Mutating a minibinder against an anti-sigma factor antagonist

The starting design was a 63-residue helical minibinder that lay against an anti-sigma factor antagonist from the Terrabacteria group (possibly just one domain of that protein). All the structures and binding effects described here were computed, and none was measured.

Target: MAPISVTLARRDPPAAVVALVGEHDAYSSERLENELTVLLEEGLRIVVDLRDATFIDSTTLGVLLGARQRAEQAGLGFALVLPKDEYAQVHQILELTQLGRAFASFSSLDDGLRAARAGQAARRPSKAA

Starting design: MRKKLSRELFEAAMEAVKDLKPFYGEEEIKEIAEKIKEHYEESNGGDESDRRYAEARVEEVLQ

A model of the two together, with the target as the first chain:
């Protein structure tokens, strides 16, 4: 039972902070996807706060990549906020998979919000690089 | 990146590359999977069973 919390940051342009706490896998990824989809359909910039996430897996990563792509296509922002501990599992899996380059990532919520509100989204994975 | 790569983290990373193939280029998948395998082998001392396990996971990803 991994908490997902959504906090609205209503300053114009509006954004949502989606915080993942604890261990996230296939059991939580459907809820995460639904939450992100609703927020994007409402036109919100997205910040995914991973500072308290202790484990994420392929299903969670897939949801995040899909949401980033949708945000980019809609002209909305999408940012990750990562744990300060560089040895956190989240840092390691992003580095090993080289998916960290797909996201705009930051070490503070303020920076993440600033980027997302500016419409910054990570680049899509290259189709034929 | 000299940090020891646990089997749990190795498994999560390889599964992610496998499941997320549409987000990578075809050559990129191979390069990434091989790098993860090399990191795992370096971290775990080159035991025969670990090498076979890691090779099998790379083969699974590349299928």
């Amino acid at each position: 039972m991994a908490p997902i919390s959504v906090t609205l940051a209503r300053r114009d342009p509006p954004a949502a902070v989606v915080a993942l706490v604890g261990e996230h896998d296939a059991y939580s990824s459907e809820r995460l996807e639904n939450e992100l989809t609703v927020l994007l359909e409402e036109g919100l910039r997205i910040v995914v706060d991973l500072r308290d996430a202790t484990f994420i897996d392929s299903t969670t990563l897939g949801v995040l990549l899909g949401a980033r792509q949708r945000a980019e296509q809609a002209g909305l922002g999408f940012a990750l906020v990562l744990p300060k501990d560089e040895y956190a599992q989240v840092h390691q899996i992003l580095e090993l998979t080289q998916l960290g380059r797909a996201f705009a990532s930051f070490s503070s919520l303020d920076d993440g919000l600033r980027a997302a509100r500016a419409g910054q989204a990570a680049r899509r994975p290259s189709k034929a690089a | 990146m000299r940090k020891k790569l646990s089997r749990e983290l190795f498994e999560a990373a390889m599964e992610a590359v496998k499941d997320l193939k549409p987000f990578y280029g075809e050559e990129e998948i191979k390069e990434i999977a091989e790098k993860i395998k090399e990191h795992y082998e370096e971290s775990n001392g080159g035991d025969e069973s670990d090498r076979r396990y890691a090779e099998a996971r790379v083969e699974e990803v590349l299928q």

The binder's first helix ran past the target's Phe55, Ser58 and Leu65 and along the stretch from Gln92 to Thr97. Its second helix met target residues Leu96 to Arg101, and its N-terminal loop reached the target's Tyr87. Each trial mutated the best binder so far, called the working design, and was compared with it.

1. H39Q, in helix 2, appeared to impair predicted binding severely. The binder's His39 had only grazed the target's Leu96, yet the glutamine variant could not be placed on the target with confidence. So faint a contact did not explain the loss, and the mutation was dropped.

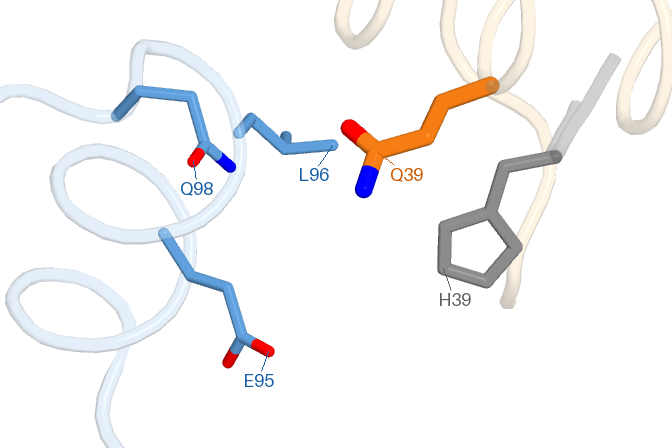
H39Q near target Glu95, Leu96 and Gln98, with the old side chain gray, the new one orange and the target's residues blue. Each close-up shows one of several predicted models, with close polar atoms joined by dashes; the text goes by what most predictions agree on, which may be fewer bonds.

2. Due to A12Q, in helix 1, the modelled interaction was reinforced. Alanine had rested against the target's Phe55, and glutamine kept that contact while its amide hydrogen-bonded to the target's Gln89. The new bond plausibly outweighed two losses elsewhere: binder Leu9's contact with target Ile93, and binder Glu28's salt bridge to target Arg101. A12Q joined the working design.

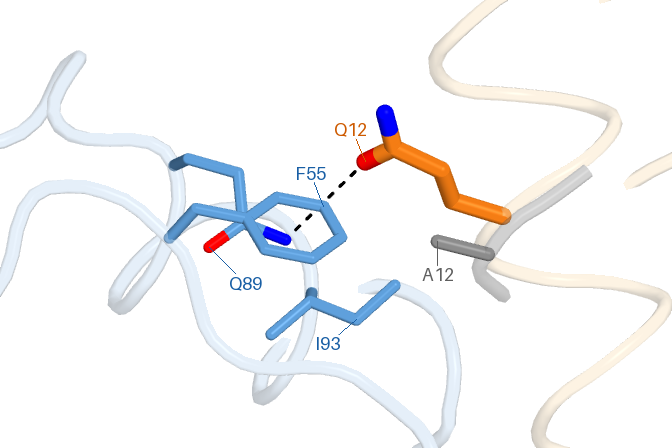
A12Q with target Phe55, Gln89 and Ile93.

3. I36L, in helix 2, improved predicted affinity and was carried forward. Both side chains leaned on the target's Leu96, and the binder's Ile32 lost its contact with target Thr97, so the contacts offered no clear reason. Leucine branches farther from the backbone and generally suits helices better, which may have helped.

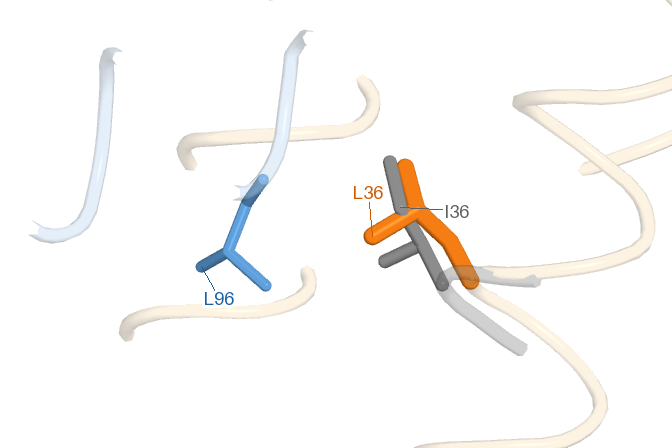
I36L with target Leu96.

4. M1F in the N-terminal loop, together with K35Y in helix 2, appeared to impair binding in the model. Met1 had made no steady contact, and phenylalanine only brushed the target's Tyr87. Tyrosine gave up Lys35's faint touch on target Gln98. Neither ring found a real packing partner, though the blame could not be divided, and both were discarded.

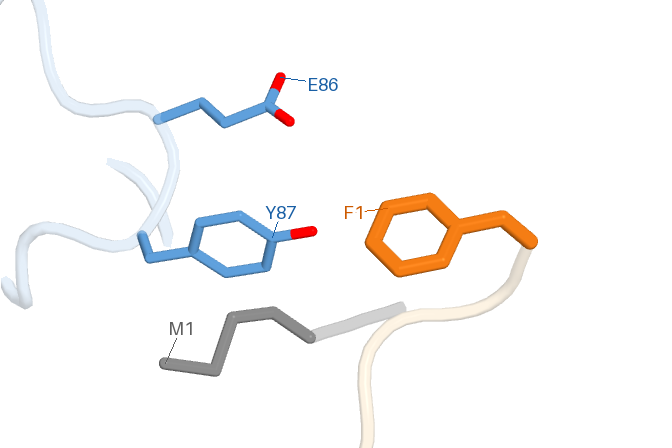
M1F near target Glu86 and Tyr87, with the old binder laid onto the new pose.

5. With Q12F and F23T, both in helix 1, the predicted interaction was badly undermined. The binder took a different pose, in which Phe12 lay against target Ser58, Leu61, Gly62, Thr97 and Leu99 instead of Phe55 and Gln89. Position 23 traded its packing against target Leu65 for glancing contact with Arg68 and Glu72. The ring's new neighbours thus came with a displaced binder and a lost hydrogen bond. Either mutation could have been responsible, and neither was kept.

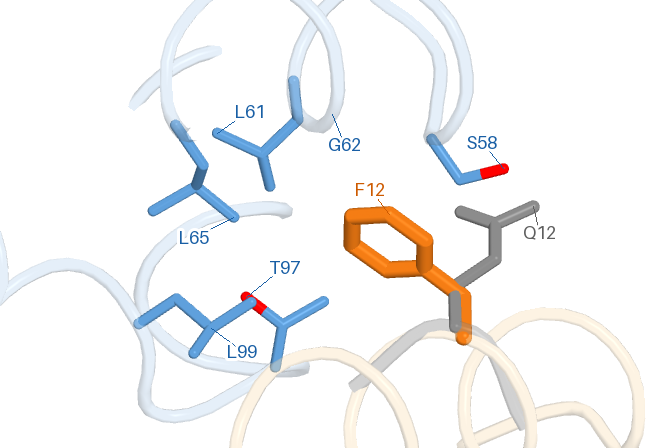
Q12F with target Ser58, Leu61, Gly62, Leu65, Thr97 and Leu99, with the old binder laid onto the new pose.

6. K35F sharply weakened predicted affinity and was dropped. Lys35 had just skimmed the target's Gln98, but with phenylalanine no reliable binding arrangement emerged. The contacts did not explain this, although both variants with a ring here had now lost ground, hinting that this peripheral position suited a flexible, polar side chain.

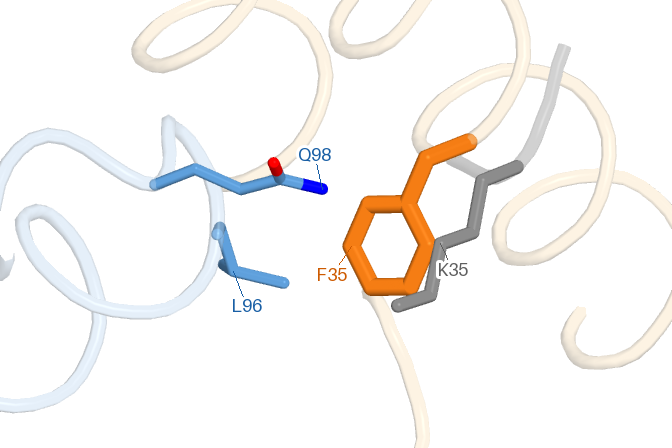
K35F near target Leu96 and Gln98.

7. I32T, in helix 2, appeared to have little effect on predicted binding. Isoleucine had sat against the target's Gln98, whereas threonine hydrogen-bonded to it and rested on Thr97. The binder's Leu20 also gained contact with target Leu99. Polar bonding seemed a roughly even trade for nonpolar packing, and the working design kept Ile32.

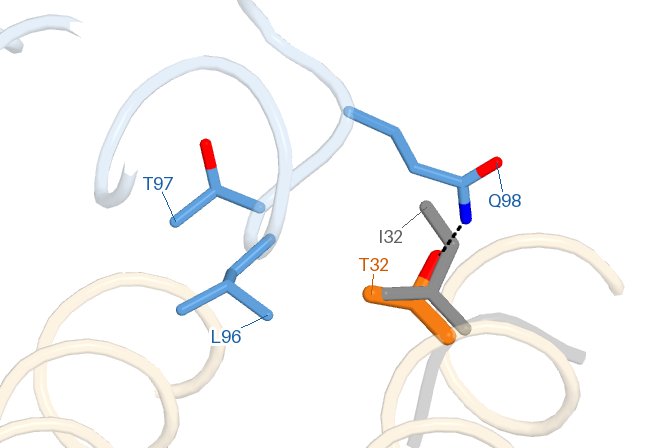
I32T with target Leu96, Thr97 and Gln98.

8. After V17I in helix 1 and H39S in helix 2, the modelled interaction was essentially undisturbed. Isoleucine met the target's Thr97 just as valine had, while serine lost histidine's slight contact with Leu96. Histidine was therefore dispensable, at least alongside Ile17, which left the glutamine result in trial 1 unexplained. Neither mutation was adopted.

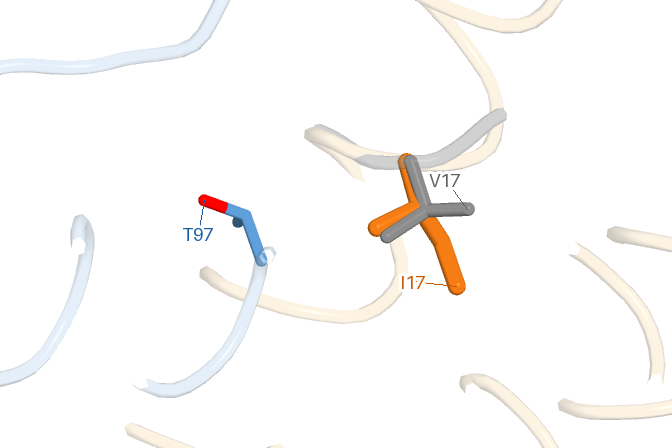
V17I with target Thr97.

9. Q12A, a return to the starting residue, greatly weakened predicted affinity. Glutamine's contacts with target Phe55 and Gln89 both vanished, leaving alanine only just within reach of Ile93. This supported the idea that the position benefited from both length and a hydrogen-bonding tip, and Gln12 stayed.

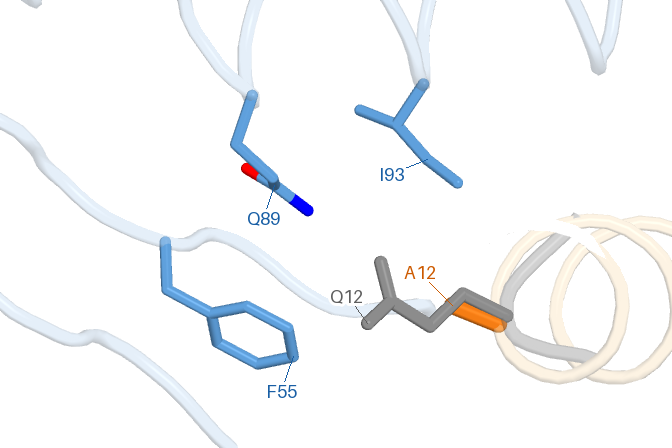
Q12A with target Phe55, Gln89 and Ile93.

10. A16I in helix 1, with S49A in helix 3, appeared to improve computed binding. Ala16 had rested only on the target's Ser58, while isoleucine reached Asp57, Ser58, Leu61, Ile93 and Thr97, apparently filling a partly hydrophobic hollow. Position 49 made no steady target contact before or after. The added packing was the likelier cause, but it was never tested alone. Both mutations entered the working design.

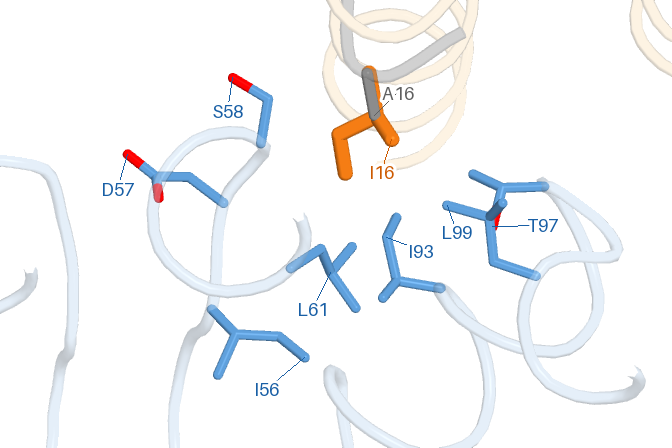
A16I among target Ile56, Asp57, Ser58, Leu61, Ile93, Thr97 and Leu99.

11. F23H left the predicted interaction largely undisturbed. By now the binder's Phe23 lay against target Leu65, Leu99 and Ala102, and histidine kept only Leu65. The binder's Lys3 also slipped off target Gln92. A smaller, more polar ring on Leu65 seemed sufficient, but it brought no gain and Phe23 remained.

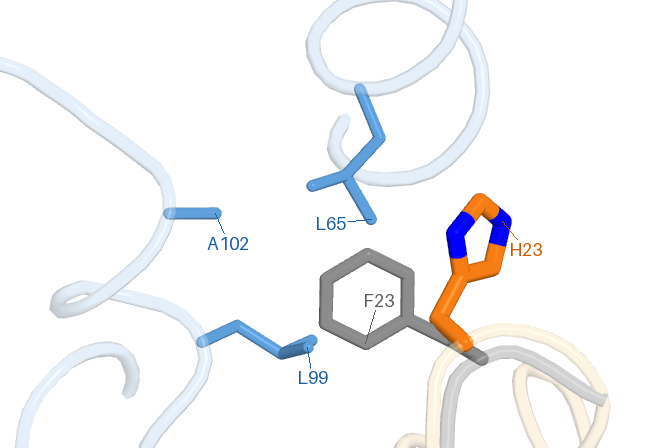
F23H with target Leu65, Leu99 and Ala102.

12. D19L, in helix 1, markedly weakened predicted affinity and was discarded. Aspartate had both touched and hydrogen-bonded to the target's Ser58. Leucine kept the contact but could not bond to the hydroxyl, a likely reason for the loss. Farther away, the binder's Lys3 lost its contact with target Gln92 and a salt bridge it had by then formed with Glu86.

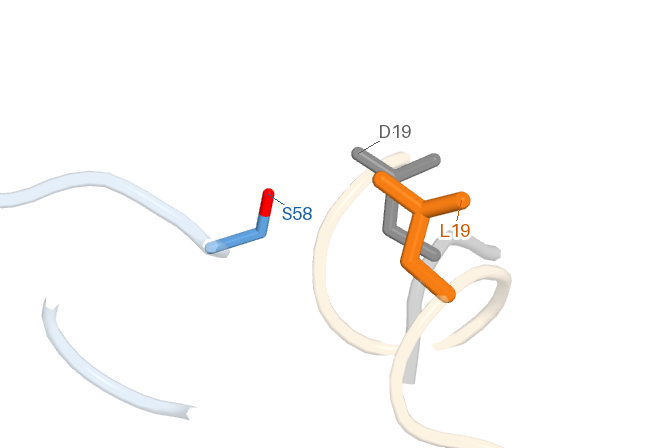
D19L with target Ser58.

13. L9E, in helix 1, appeared to impair modelled binding heavily. Leucine had nestled against the target's Gln92 and Leu96, whereas glutamate scarcely reached Gln92. The binder's Lys3 also lost its hold on target Glu86, salt bridge included. A charged group was probably a poor partner for the hydrophobic Leu96, and Leu9 was retained.

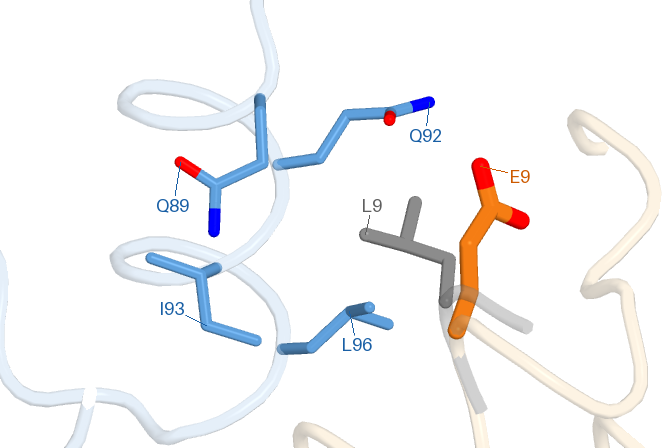
L9E with target Gln89, Gln92, Ile93 and Leu96.

14. Due to Y24K, in the loop after helix 1, the predicted interaction was strongly undermined. Tyrosine had hydrogen-bonded to the backbone of target Thr97 and lain against Leu99, but lysine only skimmed those residues and Gln98. Binder Leu20 and Ile32 picked up target Leu99 and Thr97, respectively. However, binder Lys3 left target Gln92, and Glu28's salt bridge to target Arg101, present again in the working design, broke. A flexible, charged chain apparently could not replace a ring that both packed and bonded, so Tyr24 stayed.

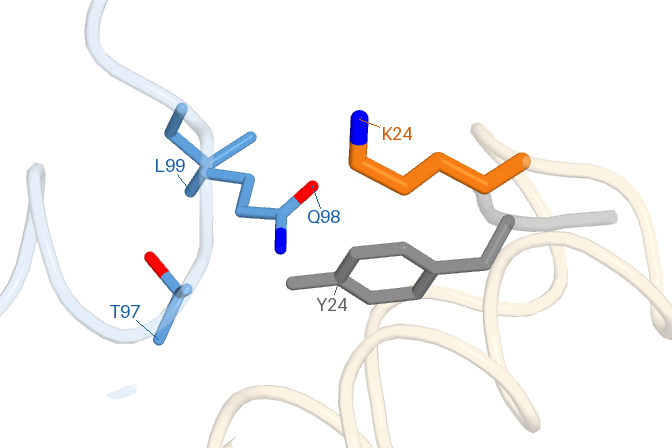
Y24K with target Thr97, Gln98 and Leu99.

15. L20K in helix 1, with I32A in helix 2, weakened predicted affinity by a wide margin. Leu20 had hovered near target Ser58, Leu61, Gly62, Leu65 and Leu99. Lysine hydrogen-bonded to Ser58, including its backbone, and pressed against Gly62 and Leu99. Ala32 still met target Gln98, as isoleucine had. Meanwhile, binder Ile16 lost target Asp57 and Leu61, and binder Asp19 lost its packing against Ser58. Lysine may have disturbed its neighbours and brought charge into a greasy patch, but the two mutations were not separated. Both were dropped.

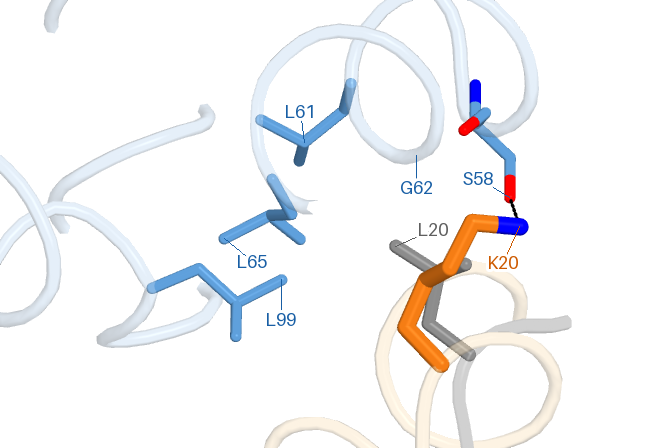
L20K with target Ser58, Leu61, Gly62, Leu65 and Leu99.

16. L9R appeared to impair predicted binding severely and was not kept. Where leucine had sat against target Gln92 and Leu96, arginine left the complex without a trustworthy pose. With glutamate also faring badly, the position seemed to need nonpolar packing that neither charge could supply.

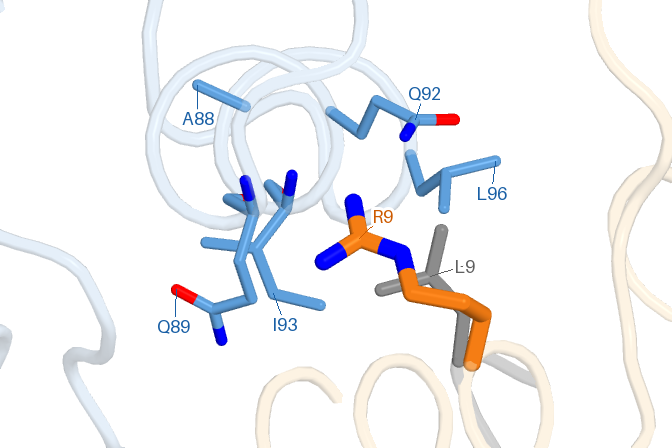
L9R near target Ala88, Gln89, Gln92, Ile93 and Leu96, with the variant laid onto the earlier design's pose.

The best design overall came from trial 10 and carried A12Q, A16I, I36L and S49A. It was predicted to bind far better than the starting design, with a confidently modelled interface.

Final design: MRKKLSRELFEQAMEIVKDLKPFYGEEEIKEIAEKLKEHYEESNGGDEADRRYAEARVEEVLQ

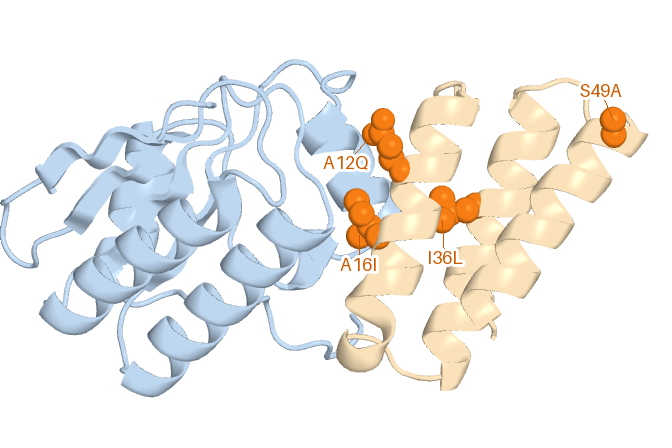
The whole final complex, with the target pale blue, the binder pale orange and the side chains that differ from the start as orange spheres.

For this target, the predictions favored nonpolar cover over its Leu96, supplied by binder Leu5, Leu9, Ala13 and Leu36, and probably a branched hydrophobe at binder position 16, between target Leu61 and Ile93. Around that core they favored specific hydrogen bonds: binder Gln12 to target Gln89, Asp19 to target Ser58, and Tyr24 to the backbone of target Thr97. Salt bridges flanked the site, from binder Lys3 to target Glu86 and Glu95 and from binder Glu28 to target Arg101, though neither binder residue was mutated. Binder position 23 accepted either ring tried against target Leu65, and position 32 accepted threonine.

The predictions disfavored charge at binder position 9, the loss of hydrogen bonding at 12, 19 or 24, phenylalanine at 35 and glutamine at 39. On evidence from paired mutations only, they also argued against tyrosine at 35 and lysine at 20.